Mutating a nanobody against an Altarchaeum HMA domain-containing protein

This site posed the problem of covering an oily surface while satisfying the polar groups around it. The target, an HMA domain-containing protein from Altarchaeum, presented strands rich in isoleucine, valine and methionine, along with an arginine, a loop and a stretch of helix. Burying nonpolar side chains is generally favorable, but burying an unpaired polar group is costly.

Target sequence: MSGFEDLAKQYEKTVEILKSSQTKIDVVGEESVDGVVCYKVNVVPDAEKLKEQISKNSTVPGIETINVSSYTVYVDKATNFIKKEDANFDIDISVQGMKMKINRQMKFVYNGINKQIDIQLPEGAKNATPMTEVNQVYL

Starting nanobody: EVQLVESGGGVVQPGGSLRLSCVASRITVEDEIMAWYRQTPGNQRDWLATIYPRDTTLYADSVKGRFTVSRDNAKNTVYLQMNSLRPEDTALYYCRDVFNNYWGQGTLVTVSS

Folding the sequences together gives this model.
């Protein structure tokens, strides 16, 4: 599994979520991520879009509900690129009448991803400048 | 990094049996949703069986009654017991950690007369 290609695909999935009209975005402050000043953004994602993305290339029987307990995105203030995301999911599964809940945390840090998000942030975030260099991401 | 290593594949006559093993590292299979898939050339991977935490299992109709998924938590290993094998079961068999989306490299099963 190529780390760069997988991270780029994840970035595109995240941008798709952030662009959805059903996703709620709240800029809650600023924070430095690896020396980069970022907007800290709390996200309530479009639940149907998220479920679609999780099941698109998956044959996981029994998934009933995917609940996001927290979802934070860190947006580079200078470029408007996503620098980091940190999400916690509760996944409800029903199999043969048995119900279970599984918690998962997902964290992604993006370096060298050269894609501008086209989302109006509540606190006046500005469009990114022209493209920056792309660096290979190592896992 | 998570690694899943399948083994136990081989050549067997129709009606025979094989047990595949999937040894995991850097995850605890007891806590994961683990699954088996198979793939023939030119086709998508077909889901076969899933084992959930607390050993709940689910099977595709094509293998129900012939295949059994299980695990040995002390060995951090998931098994697929395959009985009553048919030529149509010839495929590359994969173990998967479903939510973390890790795949093994596969083990080849050939069922030939």

Both chains are numbered sequentially, without an antibody numbering scheme. All structures and outcomes were computed, and none was measured by experiment. Each mutant was made from the incumbent, the best design up to then, and every mutation was in the nanobody.

Mutant 1. On this prediction, isoleucine in place of Tyr52 and serine in place of Asn100 would make binding weaker. Tyr52 had hydrogen-bonded to the backbone of target Pro61 and rested on target Ile93 and Val95, while Asn100 only grazed target Arg104. Isoleucine cannot make that side-chain bond, a plausible cost, but the mutant could not be placed reliably. The starting design remained the incumbent.

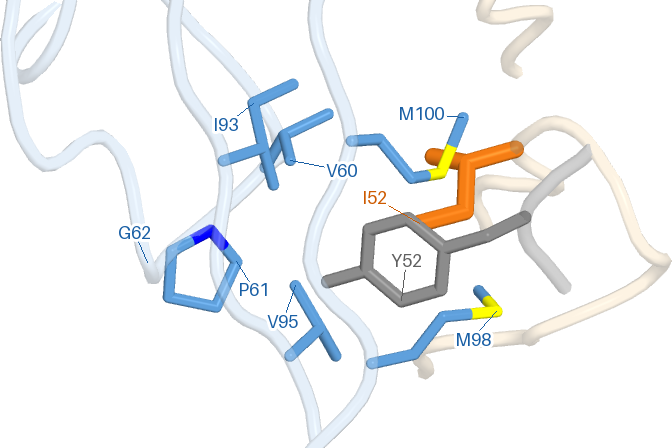
Isoleucine in place of Tyr52 near target Pro61, Ile93 and Val95, with the old side chain gray, the new one orange and target residues blue. Dashes in these pictures mark polar contacts in a single prediction; the text goes by what most predictions agree on, which may be fewer bonds.

Mutant 2. Versus the incumbent, serine in place of Thr56 with glutamate in place of Arg96 was predicted to bind worse. Thr56 had touched target Val95, and Arg96 had skimmed the target loop from Asn57 to Thr59. Either the lost methyl group or the reversed charge could have mattered, as the new geometry was uncertain. Neither mutation was kept.

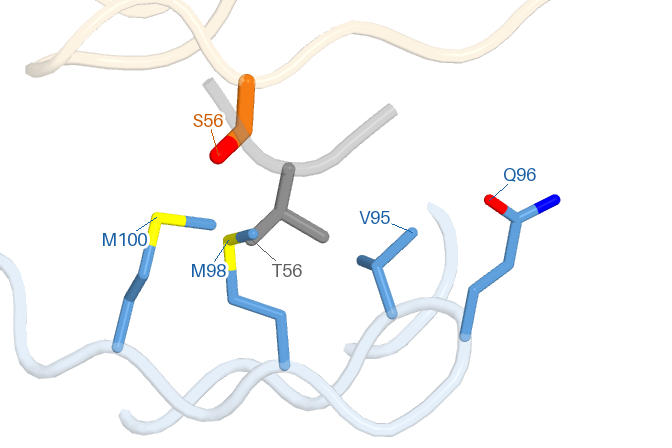
Serine in place of Thr56, near target Val95, Gln96 and Met98.

Mutant 3. After tryptophan in place of Tyr52 and methionine in place of Phe99, the computed affinity was lower. Phe99 had lain against target Ile63 and Ile91. The mutations preserved hydrophobic character but removed the tyrosine hydroxyl and reshaped both side chains. No dependable structure showed which mattered, and both were dropped.

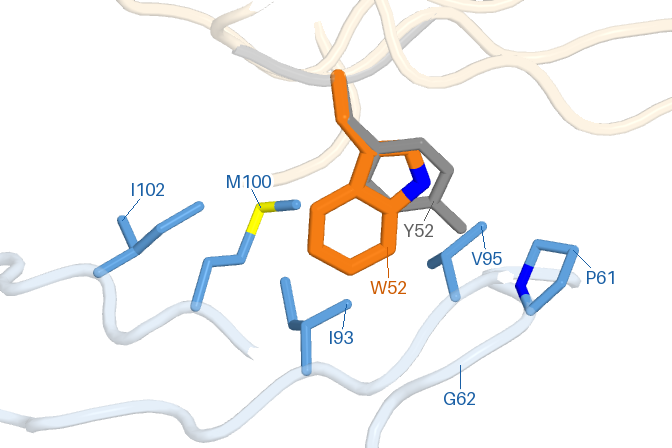
Tryptophan in place of Tyr52, overlaid on the earlier pose near target Pro61, Ile93 and Val95.

Mutant 4. With methionine in place of Ile33 and phenylalanine in place of Leu58, the nanobody was modelled to bind more loosely. Ile33 had met target Ile102, and Leu58 had covered target Pro61 and Val95. The replacements were also nonpolar, so shape may have been responsible, though their placement was unresolved. The incumbent stood.

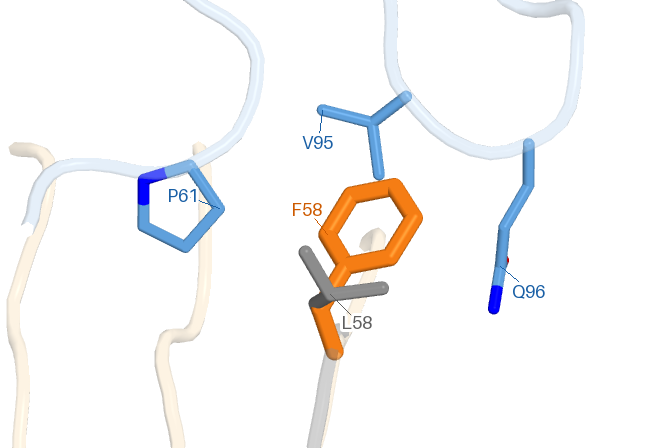
Phenylalanine in place of Leu58, overlaid on the earlier pose near target Pro61, Val95 and Gln96.

Mutant 5. Tryptophan in place of Tyr52 and leucine in place of Pro53 would, on this prediction, weaken binding. Pro53 had touched target Ile102, and replacing it might also have loosened the nanobody's CDR2 loop. With the tyrosine gone too and no trustworthy pose, the cause stayed open. The pair was discarded.

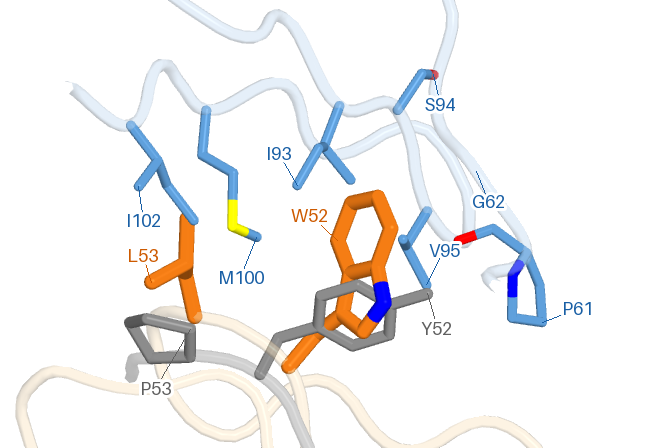
Tryptophan and leucine in place of Tyr52 and Pro53, overlaid on the earlier pose near target Pro61, Val95 and Ile102.

Mutant 6. Against the incumbent, asparagine in place of Tyr52 with aspartate in place of Asn100 was expected to bind worse. Aspartate might in principle attract target Arg104, but asparagine lacks the reach and ring that let Tyr52 span target Pro61, Ile93 and Val95. The binding mode was too uncertain to check either idea, and neither mutation stayed.

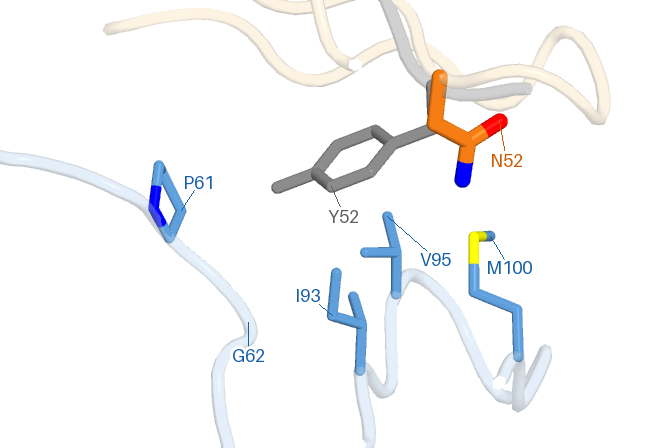
Asparagine in place of Tyr52, overlaid on the earlier pose near target Pro61, Ile93 and Val95.

Mutant 7. After arginine in place of Asp31 and aspartate in place of Thr56, the predicted affinity fell. Asp31 had made a backbone hydrogen bond to target Arg104. Positive charge near that arginine and negative charge beside oily target Val95 were both plausible penalties, although no firm pose emerged. Both mutations were set aside.

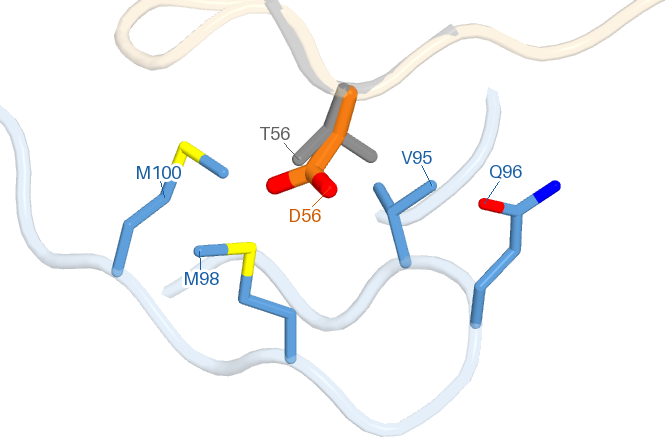
Aspartate in place of Thr56, overlaid on the earlier pose near target Val95 and Met98.

Mutant 8. With isoleucine in place of Tyr52 and asparagine in place of Thr56, the modelled hold on the target was looser. This removed the hydroxyl that could bond to target Pro61 and put a polar amide where threonine had met target Val95. The new contacts could not be established, and the incumbent was unchanged.

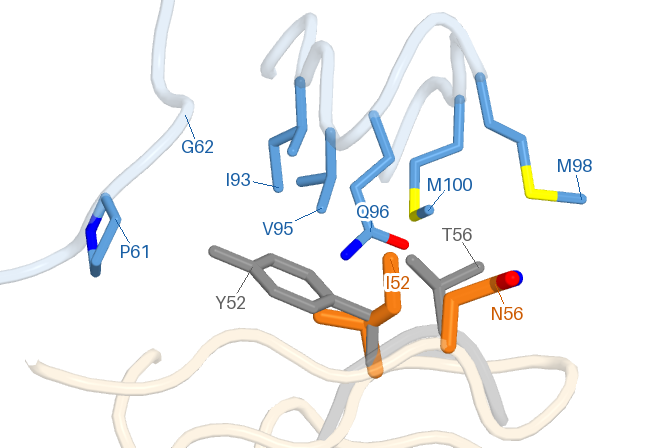
Isoleucine and asparagine in place of Tyr52 and Thr56, overlaid on the earlier pose near target Pro61, Val95 and Met98.

Mutant 9. On this prediction, methionine in place of Leu58 and isoleucine in place of Asn101 would make binding much stronger. Met58 retained target Pro61 and Val95 and added Gln96. Asn101 in CDR3 had lacked a steady partner, whereas Ile101 nestled against target Leu7, Gln10 and Phe108. Nanobody Tyr102 also reached target Gly3 and Asp6, and nanobody Trp103 made a backbone hydrogen bond to that aspartate, though nanobody Tyr37 lost its bond to target Thr59. Engaging the helix probably helped, but the mutations were not tested separately. This mutant became the incumbent.

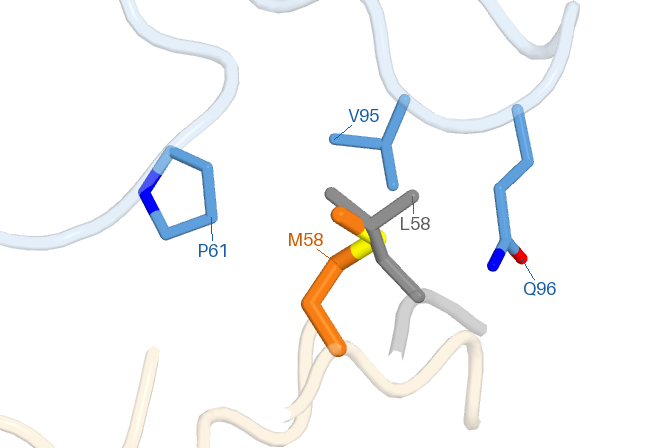
Methionine in place of Leu58, near target Pro61, Val95 and Gln96.

Mutant 10. Versus the incumbent, leucine in place of Thr56 was predicted to bind better. Threonine had by then touched target Val95 and Met98, and leucine kept both while reaching target Gln96. Nanobody Met58 relinquished that glutamine, but nanobody Thr57 made a backbone hydrogen bond to it, and framework Trp47 gained target Val60. This lone mutation suggested that a longer, nonpolar side chain covered the patch better. It was carried forward.

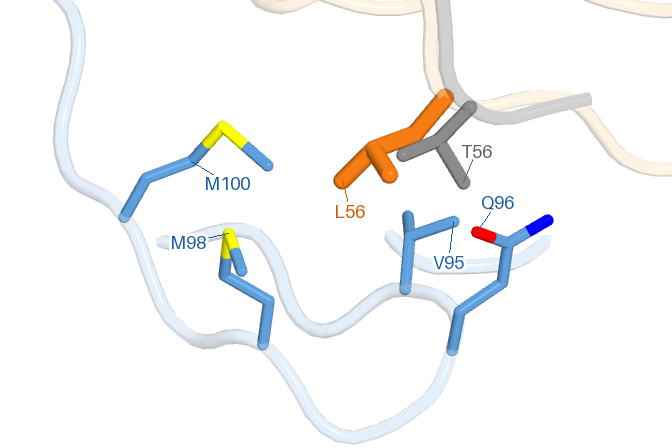
Leucine in place of Thr56, near target Val95, Gln96 and Met98.

Mutant 11. After phenylalanine in place of both Ile33 and Pro53, the computed affinity was higher. Phe33 inherited isoleucine's contacts with target Ile93 and Ile102. Pro53 had only brushed target Met100 and Ile102 in the incumbent, whereas Phe53 lay against target Met98 and Met100. Methionines mold well around aromatic rings, which may have outweighed nanobody Tyr52 losing target Ile93, though neither ring could be credited alone. Both joined the incumbent.

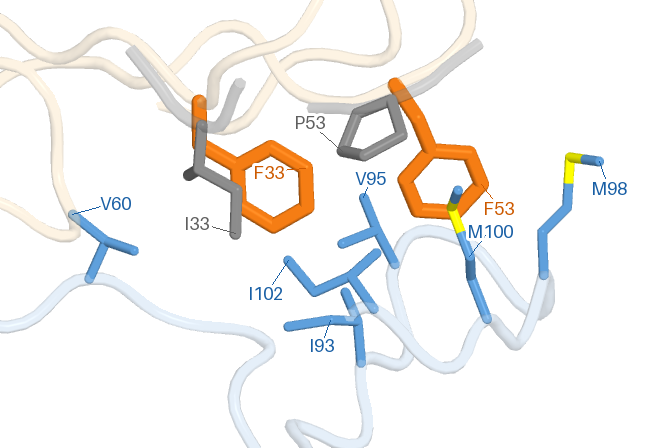
Phenylalanines in place of Ile33 and Pro53, near target Ile93, Met98, Met100 and Ile102.

Mutant 12. With valine in place of Leu56 and phenylalanine in place of Met58, the nanobody was modelled to bind far more loosely. Val56 kept target Met98 but lost Val95 and Gln96, while Phe58 traded target Pro61 for Gln96. Nanobody Tyr52 shifted from target Val95 to Met100 and lost its hydrogen bond, as did nanobody Asp31. The altered shapes apparently disturbed the wider fit, and neither was kept.

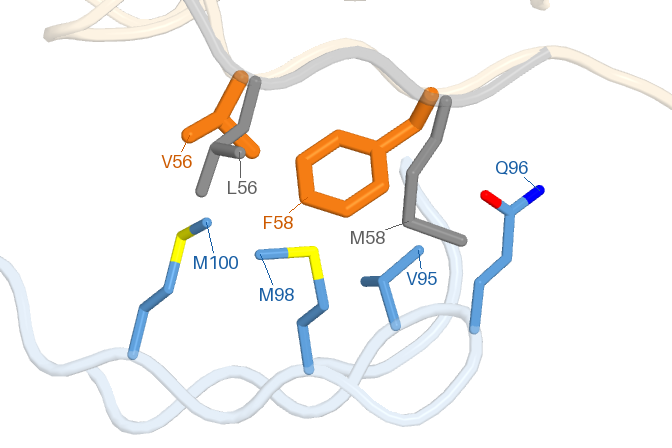
Valine and phenylalanine in place of Leu56 and Met58, with the old binder overlaid on the new pose near target Val95, Gln96 and Met98.

Mutant 13. Phenylalanine in place of Tyr52 and valine in place of Leu56 would, on this prediction, weaken binding greatly. Phe52 still met target Val95 but had no hydroxyl for the backbone of target Pro61. The shorter Val56 merely skimmed leucine's former partners, and nanobody Tyr37 and Arg54 lost target Ser58 and Met98, respectively. Both mutations probably contributed, and the incumbent stayed.

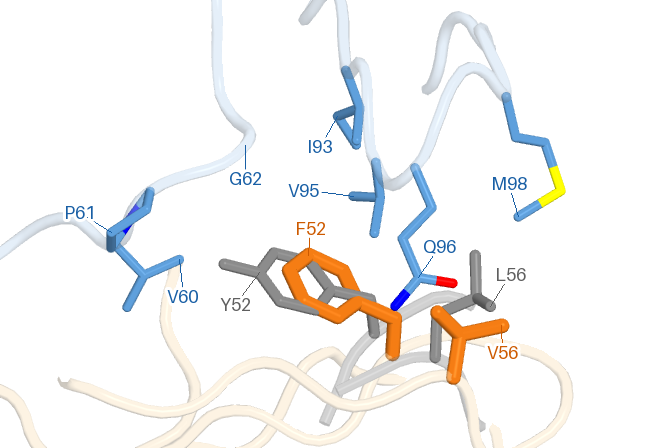
Phenylalanine and valine in place of Tyr52 and Leu56, near target Pro61, Val95 and Met98.

Mutant 14. Against the incumbent, tyrosine in place of Phe33 with arginine in place of Phe53 was expected to bind far worse. Tyr33 kept target Ile102 but exchanged Ile93 for Met100. Arg53 found no stable partner, suggesting that a charged group was a poor substitute for a ring on the target's methionines. Despite new contacts elsewhere, nanobody Asp31 lost its bond to target Arg104. The pair was dropped.

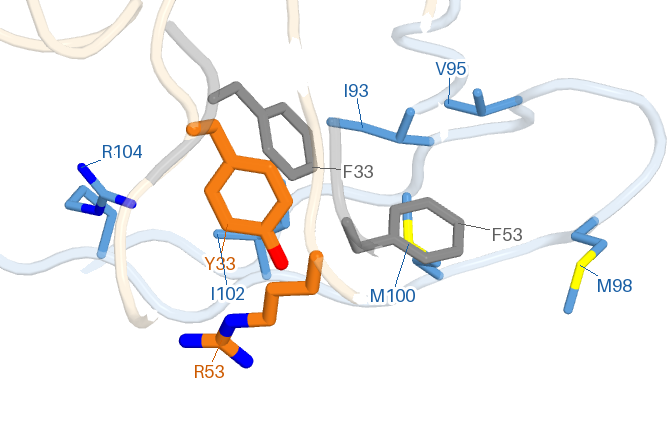
Tyrosine and arginine in place of Phe33 and Phe53, near target Ile93, Met98, Met100 and Ile102.

Mutant 15. After lysine in place of Tyr52 and serine in place of Thr57, the predicted affinity was far lower. Thr57 had bonded to target Gln96 through backbone, which serine could in principle preserve. Exchanging the ring beside target Val95 for a charge therefore seemed the likelier cause, although the complex could not be modelled with confidence. The incumbent remained.

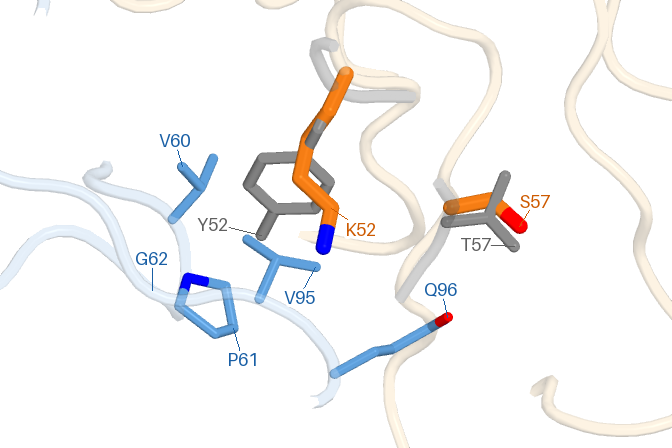
Lysine and serine in place of Tyr52 and Thr57, overlaid on the earlier pose near target Pro61, Val95 and Gln96.

Mutant 16. With tyrosine in place of Phe33 and histidine in place of Thr57, modelled binding was much looser. Tyr33 still touched target Ile93 and Ile102, and His57 kept the backbone bond to target Gln96, so their own contacts did not explain the result. Elsewhere, nanobody Asp31, Tyr37 and Phe53 lost target Arg104, Ser58 and Met98, respectively, hinting at a shifted fit. Neither mutation was retained.

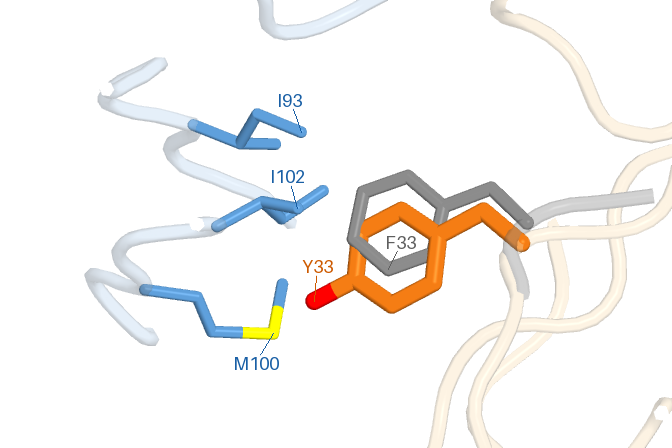
Tyrosine in place of Phe33, near target Ile93, Met100 and Ile102.

Mutant 17. On this prediction, lysine in place of Glu32 and serine in place of Ile101 would make binding much weaker. Glu32 had formed a salt bridge with target Arg104, whereas Lys32 had no steady partner. Ile101 had rested on target Leu7, Gln10 and Phe108, but Ser101 only grazed target Asp6 and Phe108, and nanobody Tyr102 lost that aspartate. Lost charge pairing and lost nonpolar burial could each have contributed. Both mutations were discarded.

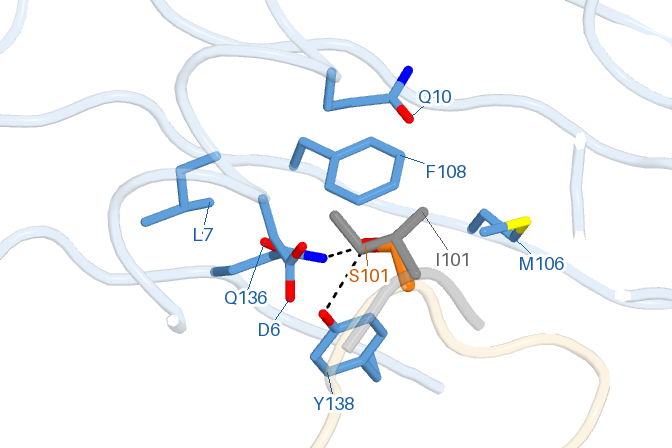
Serine in place of Ile101, near target Asp6, Leu7, Gln10 and Phe108.

The best design overall was mutant 11, carrying Phe33, Phe53, Leu56, Met58 and Ile101. It had a confidently modelled interface and was predicted to bind far better than the starting nanobody.

Final nanobody: EVQLVESGGGVVQPGGSLRLSCVASRITVEDEFMAWYRQTPGNQRDWLATIYFRDLTMYADSVKGRFTVSRDNAKNTVYLQMNSLRPEDTALYYCRDVFNIYWGQGTLVTVSS

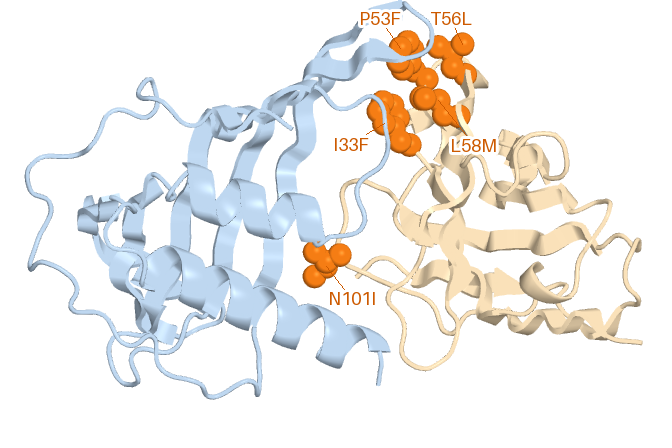
The final complex, with the target pale blue, the nanobody pale orange and side chains that differ from the start as orange spheres.

The predictions favored broad nonpolar cover of this target. Along its strands, that meant phenylalanine at nanobody position 33 against Ile93 and Ile102, phenylalanine at 53 against Met98 and Met100, and leucine at 56 across Val95, Gln96 and Met98. Methionine at 58 covered target Pro61 and Val95, phenylalanine at 99 covered target Ile63 and Ile91, and isoleucine at 101 met target Leu7 and Phe108.

They also favored retaining polar anchors: nanobody Tyr52 for the backbone of target Pro61, Glu32 for target Arg104, and Arg96, which in the final model hydrogen-bonded to target Asn57 and Ser58. Backbone bonds from nanobody Asp31, Thr57 and Trp103 supported these.

The predictions argued against replacing Tyr52, positive charge at nanobody positions 31, 32 or 53, short or polar side chains at 56 and 101, tyrosine at 33 and phenylalanine at 58. Only leucine at 56 was tested alone, so the other preferences were inferred from paired mutations and modelled contacts.